User: The target is cryptic neisserial protein 1 from Neisseria gonorrhoeae.

Target sequence: AGFSQKDTPINTRYRETPEEAAAREFKEHTAELPPLPDAHSDGWFDIYVDENYGKQPKILLDSLQIMPAPDGSIRYILNIRSDKGYDNLTAEGIFCARSSIGFGNGKLSSYKVFGYGDTVNSRWIQPRNAEWKPIGGTLGRNDALRAVLYQAFCEGGVPADTQGLVQRLKERAGRYAPSMKPHDK

Starting binder sequence: EEFTEEDEQQVVNIFANKMENVLDAEGDDEEDNMALIQFMKDFGSTPEDAMMLLRKVKRVKRQGATPESRRRLVALYRRVHRRNMAEEERRRRQ

Predicted complex (target, then binder):
């Protein structure tokens, strides 16, 4: 019942560690950030988290990119507007781990903040110590918004292009989410 | 080149915004707390300093924030940030 098989010796067939697999699959692409967007322009998509989420998170549809291999991360600009209307702009990326159905090692999808928006001076401020951080796990409830973005972008495989990303947001992260409908074009 | 007051002020402004999110939230909003922590770590604060700063922000929140207590928190962060920047500069000059 609750017994799990573990401590099996590594057999003679090649098996890479989770760290080796992640390094082989992923290499971050360095790119300049786009100009700081207007927080009140058209083109922001309202992300639905749940009925008790007190903030107004938005994602800029025109900012969506899929970085070329071996990065493969999805880059976007986010505005987590507070319940009192204060804008909090970030430029971020989500890496979708390749394990979509696996158990254990393949669930290291991660995100990273590449820039914090300074709306007073219309500039990004780029962190010097930013790191990719896992989405979910035991700490996942402190990051409900990224869990929704992970569900939209990563589950079922990353879309082939940015139009696919937009469709995923509309299907999975809008007001009528979070359940996936049985029929989808 | 040398870290400027303008560069520092930009980072401090972002800290202030994140601090205000924590102060303005109803109750103890863990997402706002973690955003402040993550921001400070992204700009070189140690986990220990980030947690210390968060505890002080939460204490100010419980006591009722004033213009003076806000200024003291911002000044504290500026000092922590300066120290971290100096330490990172030394490491990068190998």
């Amino acid at each position: 019942a609750g017994f799990s098989q573990k401590d099996t010796p590594i057999n003679t067939r090649y098996r890479e560690t989770p760290e080796e697999a992640a390094a082989r699959e992923f290499k971050e692409h360095t790119a300049e950030l786009p100009p700081l967007p207007d927080a009140h322009s058209d083109g922001w998509f309202d992300i639905y988290v749940d009925e008790n989420y007190g903030k107004q998170p938005k994602i800029l549809l025109d900012s969506l990119q899929i970085m070329p291999a071996p990065d493969g991360s999805i880059r976007y600009i986010l505005n987590i507007r507070s319940d009192k209307g204060y804008d909090n702009l970030t430029a971020e990326g989500i890496f979708c781990a390749r394990s979509s159905i696996g158990f254990g090692n393949g669930k290291l999808s991660s995100y990273k903040v590449f820039g914090y928006g300074d709306t007073v001076n219309s500039r990004w401020i780029q962190p010097r110590n930013a790191e990719w951080k896992p989405i979910g796990g035991t700490l996942g409830r402190n990051d409900a918004l990224r869990a929704v973005l992970y569900q939209a972008f990563c589950e079922g495989g990353v879309p082939a292009d940015t139009q696919g990303l937009v469709q995923r947001l509309k299907e999975r992260a809008g007001r009528y989410a979070p359940s996936m409908k049985p029929h989808d074009k | 080149e040398e870290f400027t007051e303008e560069d520092e002020q930009q980072v401090v402004n972002i800290f202030a915004n994140k601090m205000e999110n924590v102060l303005d939230a109803e109750g103890d909003d863990e997402e706002d707390n973690m955003a402040l922590i993550q921001f400070m770590k992204d700009f070189g604060s140690t986990p220990e300093d980030a947690m210390m700063l968060l505890r002080k922000v939460k204490r100010v929140k419980r006591q009722g924030a004033t213009p003076e207590s806000r200024r003291r928190l911002v000044a504290l962060y500026r000092r922590v940030h300066r120290r971290n920047m100096a330490e990172e500069e030394r490491r990068r000059r190998q």

None of these binders has been made or assayed, so all structures and binding effects are predictions.

The first step is Q10F, in helix 1 of the binder. What happens?

Expert: Predicted affinity falls. The binder's Q10 rests against target I125, while phenylalanine spreads across G117, D118, R123 and W124 as well. Covering more surface does not help here, possibly because the ring sits among charged side chains it cannot hydrogen-bond with. Binder I14 also loses touch with target I125. The starting design remains the parent sequence.

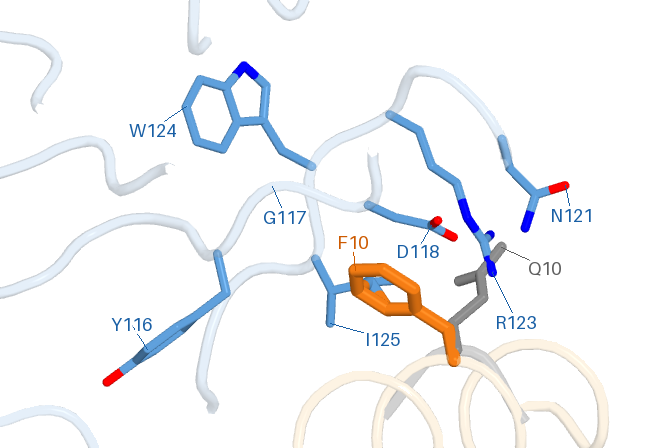
Q10F beside target D118, R123, W124 and I125, with the old side chain in gray, the new one in orange and target residues in blue. Throughout, dashed lines are the polar contacts of just the one model drawn; the discussion ignores those that don't recur across predictions.

User: What about I14V+K41M, in helices 1 and 2?

Expert: The pair is predicted to bind more tightly and becomes the parent sequence. Valine keeps isoleucine's contacts with target Y116 and I125 and adds D118, while binder position 41 only grazes target N129 as either lysine or methionine. The smaller branched side chain may fit the surface better, but the mutations arrive together, so neither can take the credit alone.

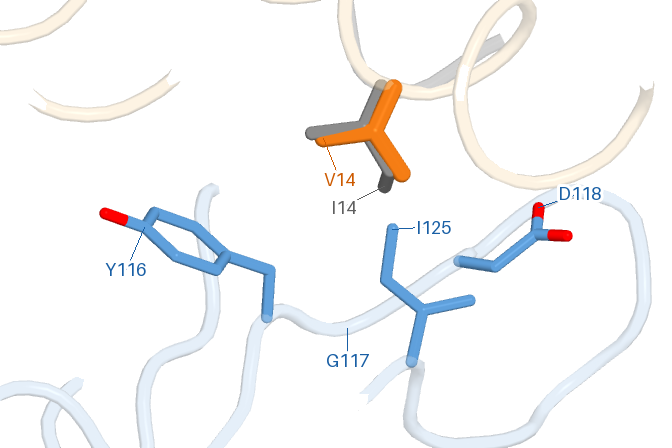
I14V with target Y116, D118 and I125.

User: How does K18F, in helix 1, compare with that parent sequence?

Expert: It underperforms in silico, so K18 stays. Both lysine and phenylalanine lie against target Y116, and the ring finds no new partner. Elsewhere, binder D24 comes near the like-charged target D83, though it also hydrogen-bonds to that residue's backbone, and binder E31 stops leaning on target Y53. These shifts may contribute, but the cause is unclear.

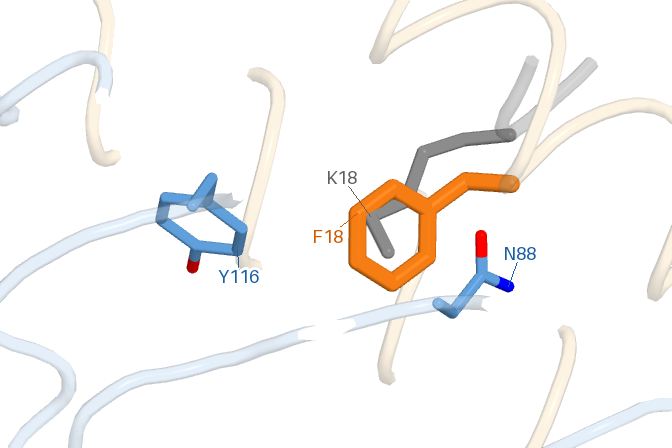
K18F near target N88 and Y116.

User: And E20M, in the same helix?

Expert: Predicted affinity rises slightly, and the mutation is kept. Neither side chain holds a steady contact with the target in this comparison, although binder D24 gains a hydrogen bond to target Y86. Any benefit may therefore be indirect.

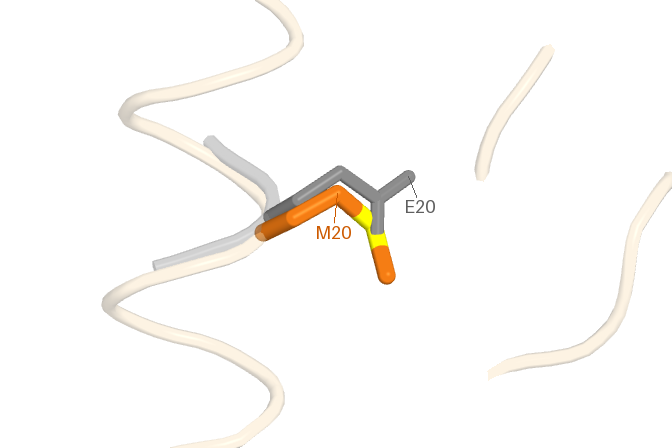
E20M, with no target residue near enough to be shown.

User: What does F3E do in the binder's N-terminal loop?

Expert: It is predicted to boost binding a little and joins the parent sequence. Position 3 has no lasting target contact before or after. Binder N13 gains a hydrogen bond to target D118 while some packing elsewhere disappears, so the contacts offer no clear explanation.

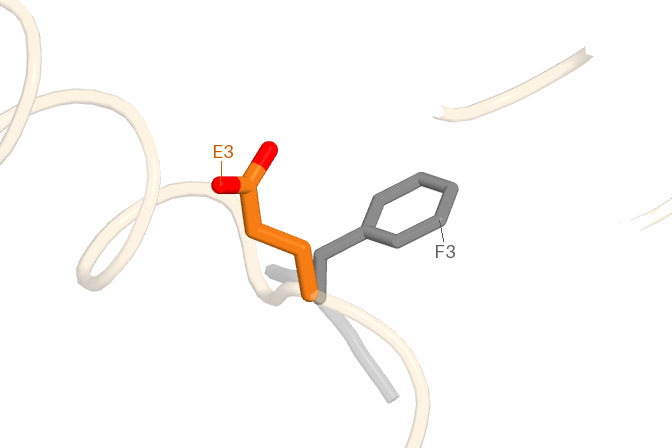
F3E, with no target residue within drawing range.

User: The next step is Q10S, in helix 1. How does it fare?

Expert: It slightly outperforms the parent sequence in silico and is carried forward. Glutamine lies against target D118 and I125. Serine gives up I125, stays against D118 and hydrogen-bonds to both D118 and R123. Target R123 also gains a backbone hydrogen bond from binder E6 and a salt bridge with binder D7. Together with Q10F, this suggests that a small polar residue suits this charged patch better than a bulky one.

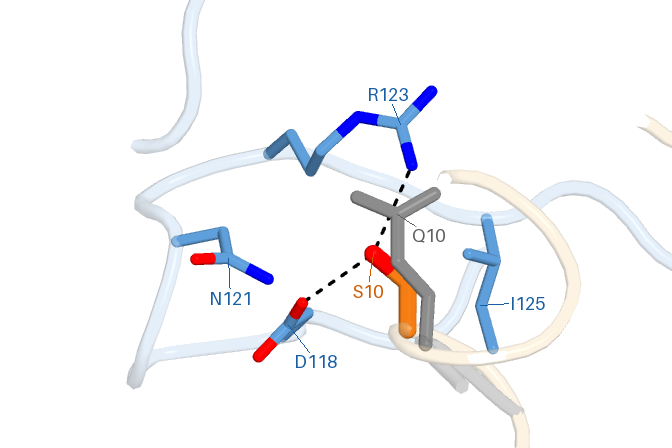
Q10S among target D118, N121, R123 and I125.

User: What if N21Q lengthens an amide side chain in helix 1?

Expert: Predicted affinity is about the same, and N21 is retained. Either amide hydrogen-bonds to target N88, which may be why the swap is tolerated. Glutamine also reaches target Y86, to no evident advantage.

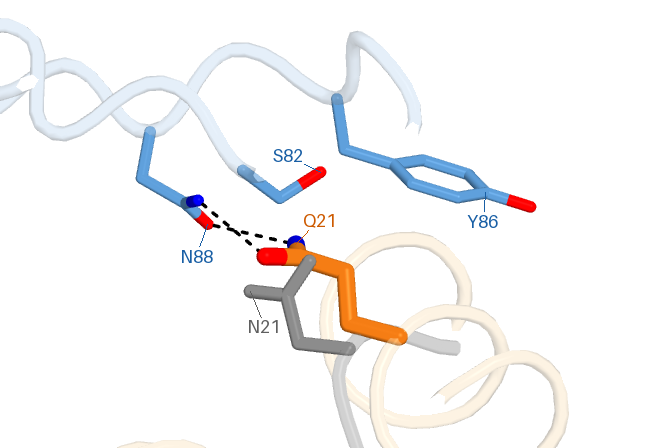
N21Q with target S82, Y86 and N88.

User: And D7E, near the start of that helix?

Expert: It performs on a par with the parent sequence in silico and is not adopted. Aspartate forms a salt bridge with target R123, whereas glutamate only brushes R123 and I125. Gains elsewhere, including a salt bridge from binder E26 to target K84, may compensate.

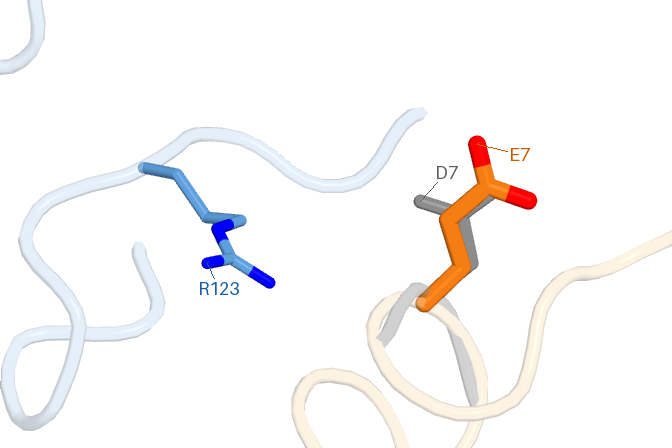
D7E beside target R123.

User: How about F43M, in helix 2?

Expert: Predicted binding hardly changes, so F43 stays. Its ring covers target Y116, I125, Q126 and P127, while methionine keeps only I125. Binder V14 and F39 also lose their contact with I125. New interactions, such as binder E6 pairing with target R123, might offset this, but the lost packing costs less than one would expect.

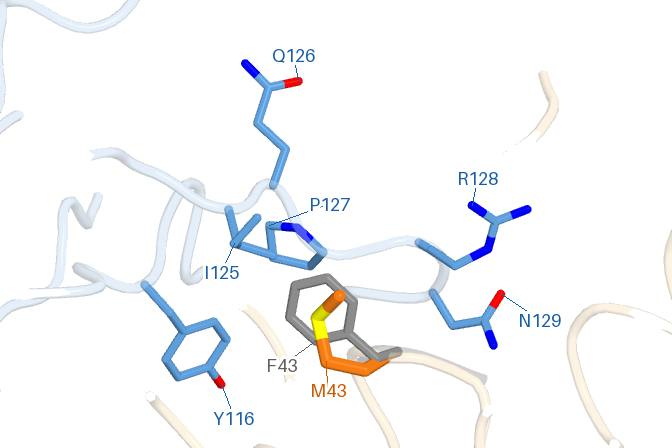
F43M against target Y116, I125, Q126 and P127.

User: What comes of F39I, one turn earlier?

Expert: Predicted affinity holds level, and the parent sequence is unchanged. Phenylalanine touches target Y116 and I125, and isoleucine reaches only Y116. Binder D7 and S10 pick up contact with I125 as binder V14 loses it, so the packing seems to redistribute around the smaller hydrophobic residue.

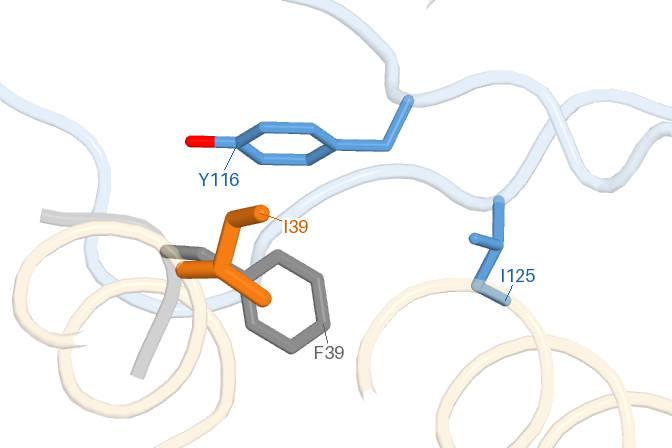
F39I with target Y116 and I125.

User: What is the effect of N17W, in helix 1?

Expert: The variant is predicted to bind about as tightly, and it is set aside. Asparagine hydrogen-bonds to target N88 and the backbone of D87. Tryptophan preserves the backbone bond but exchanges N88 for packing against target Y86, apparently an even trade.

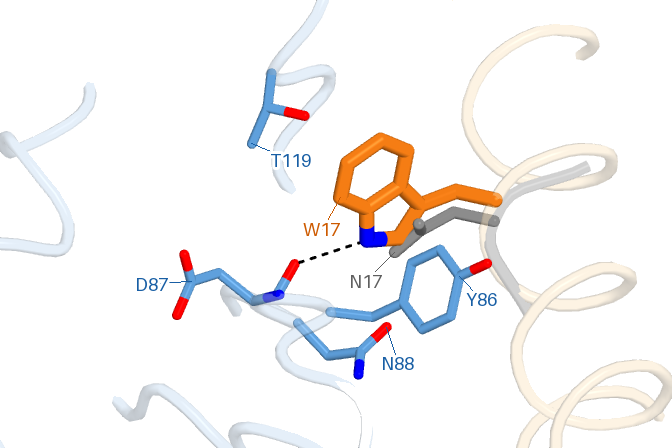
N17W near target Y86, D87 and N88.

User: Q38E puts a negative charge in helix 2. What follows?

Expert: There is no clear change in predicted affinity, so Q38 remains. Glutamine hydrogen-bonds to target Y111 and rests on K133. Glutamate keeps that bond, lies against Y111 and forms salt bridges with target K133 and R146. The charges match, but the cost of removing water from charged groups may cancel their attraction.

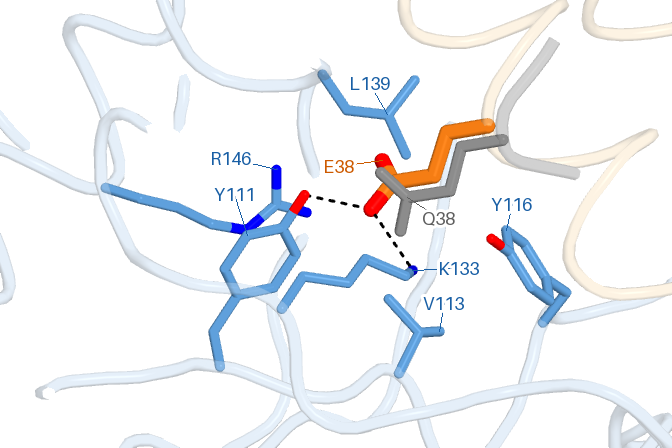
Q38E with target Y111, K133 and R146.

User: And D42L, also in helix 2?

Expert: It ties with the parent sequence in silico and is not kept. Aspartate has a hydrogen bond to target Y116 and a salt bridge with K133. Leucine loses both but still sits against target Y116, P127 and A130, and the backbone hydrogen bond moves from target N129 to R128. Nonpolar packing plausibly stands in for the polar interactions.

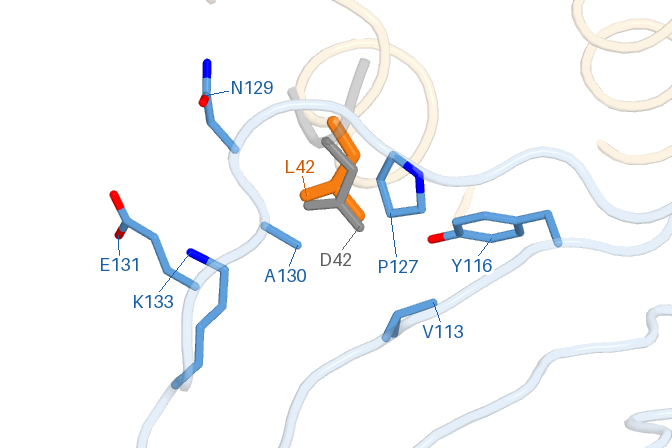
D42L among target Y116, P127, A130 and K133.

User: What happens with D24A, in helix 1?

Expert: Modelled binding is essentially unchanged, and D24 stays. Aspartate touches and hydrogen-bonds to target Y86, while alanine leans on K84 instead. Salt bridges appear from binder E26 to target K84 and from binder D29 and E31 to target R141, perhaps making up the difference.

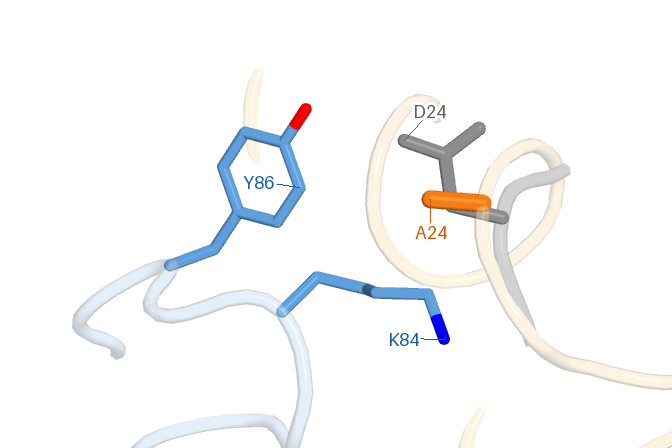
D24A beside target K84 and Y86.

User: How does D29E do, in the loop between helices 1 and 2?

Expert: It neither raises nor lowers predicted affinity appreciably, so the parent sequence stands. Aspartate's salt bridge with target K55 is lost, and glutamate merely skims target R141. That bridge appears dispensable, as exposed ion pairs often are.

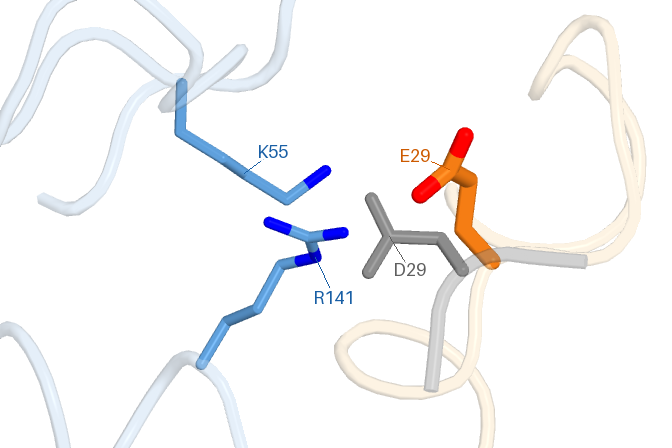
D29E with target K55 and R141.

User: What about V14H+E31W, in helices 1 and 2?

Expert: This combination is predicted to bind more weakly and is dropped. Histidine keeps valine's contact with target Y116 and hydrogen-bonds to the G117 backbone, but loses D118 and I125. Tryptophan gives up glutamate's hydrogen bond to target Y53, while extending its packing from Y53 and K55 to N142, D143, A144 and L145. Binder N17 and D24 also lose their hydrogen bonds to the target stretch from Y86 to N88. These losses may outweigh the added surface, though the effect cannot be assigned to either mutation.

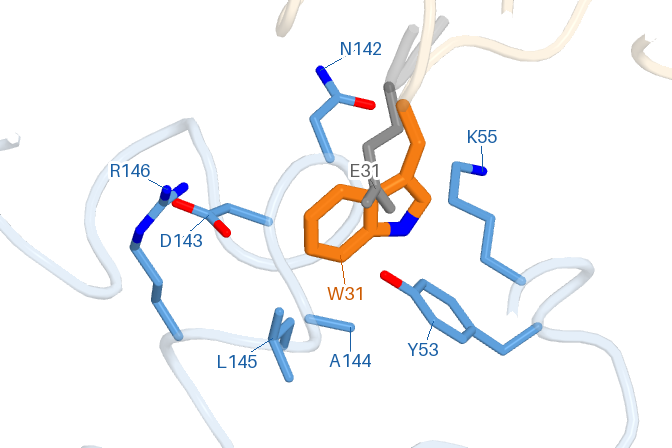
E31W with target Y53, K55 and N142 through R146.

User: What does G44N do, in the loop after helix 2?

Expert: Predicted affinity stays about where it is, and glycine is retained. G44 hydrogen-bonds to target N129 through its backbone. Asparagine bonds to the same residue, while binder D42 loses its backbone link to it, so the bonding seems simply rearranged.

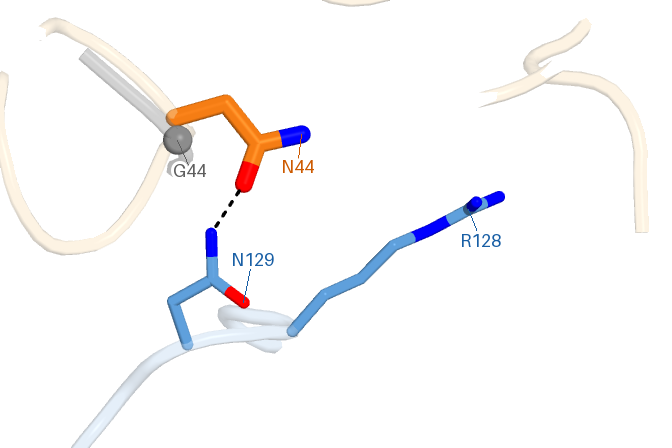
G44N near target R128 and N129.

User: And N13R+F39V, in helices 1 and 2?

Expert: The pair roughly matches the parent sequence in silico, and neither mutation is carried forward. Arginine replaces asparagine's hydrogen bond to target D118 with a salt bridge and still touches V120. Valine at binder position 39, like isoleucine earlier, keeps target Y116 and loses I125. Both mutations could be neutral, or their effects could cancel.

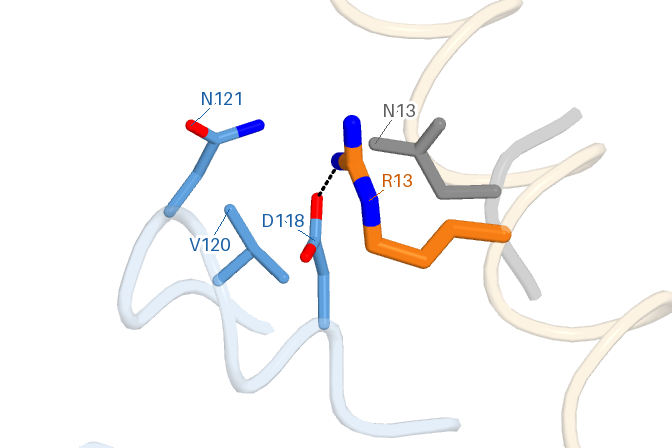
N13R with target D118, V120 and N121.

User: How does D42F+F43M, in helix 2, turn out?

Expert: Computed binding is much the same, so the parent sequence is kept. F42 touches target A130 and makes backbone hydrogen bonds with R128 and N129, but lacks aspartate's interactions with Y116, P127 and K133. M43 holds target I125 and P127 while losing Y116 and Q126. Backbone bonding, including a new link from binder M41 to target N129, may help this segment tolerate different side chains.

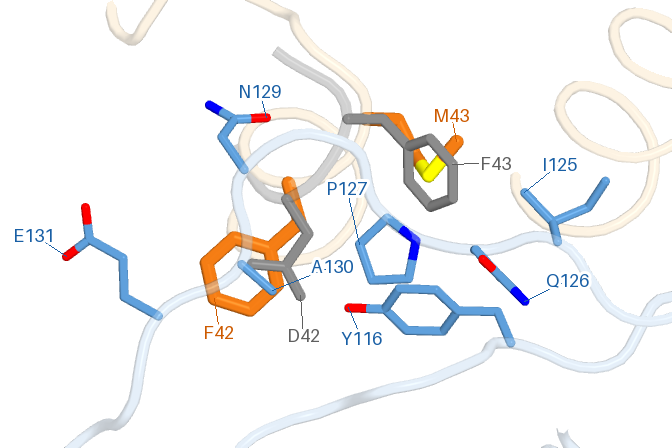
D42F+F43M beside target Y116, I125, P127, N129 and A130.

User: Which design is best overall?

Expert: It is F3E+Q10S+I14V+E20M+K41M, which is predicted to bind far more tightly than the starting design.

Its sequence: EEETEEDEQSVVNVFANKMMNVLDAEGDDEEDNMALIQFMMDFGSTPEDAMMLLRKVKRVKRQGATPESRRRLVALYRRVHRRNMAEEERRRRQ

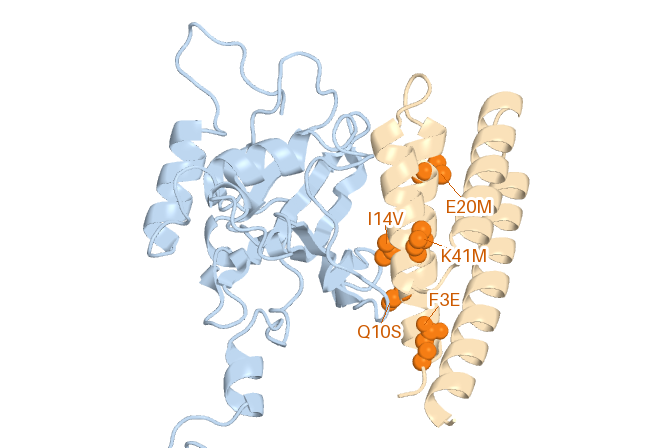
The whole final complex, with the target in pale blue, the binder in pale orange and side chains that differ from the start as orange spheres.

User: What does this target want from a binder?

Expert: The predictions favor a mostly nonpolar center surrounded by polar contacts, supplied mainly by helices 1 and 2. Binder V11, V14, K18, F39, D42 and F43 cover the target patch formed by Y116, I125 and P127. The best design has a compact hydrophobic residue at 14, although that change is never isolated. Lysine is preferred to phenylalanine at 18, positions 39 and 43 accept smaller hydrophobic residues, and 42 takes either aspartate or leucine.

Around that center, the models favor a small hydrogen-bonding side chain at binder position 10, facing target D118 and R123. Binder N17, N21 and D24 hydrogen-bond along target Y86 to N88, and binder M20 lies against Y86 in the final model. Acidic binder D29, E31 and D32 gather around target K55, with E31 also bonding to Y53, while binder Q38 bonds to target Y111. Many of these outer positions tolerate substitution, and extra salt bridges do not reliably raise predicted affinity.

The predictions disfavor phenylalanine at binder position 10 or 18 and the V14H+E31W combination. No variant that adds an aromatic ring outperforms its parent sequence in silico, so they favor matching the local size and polarity over simply covering more of the target.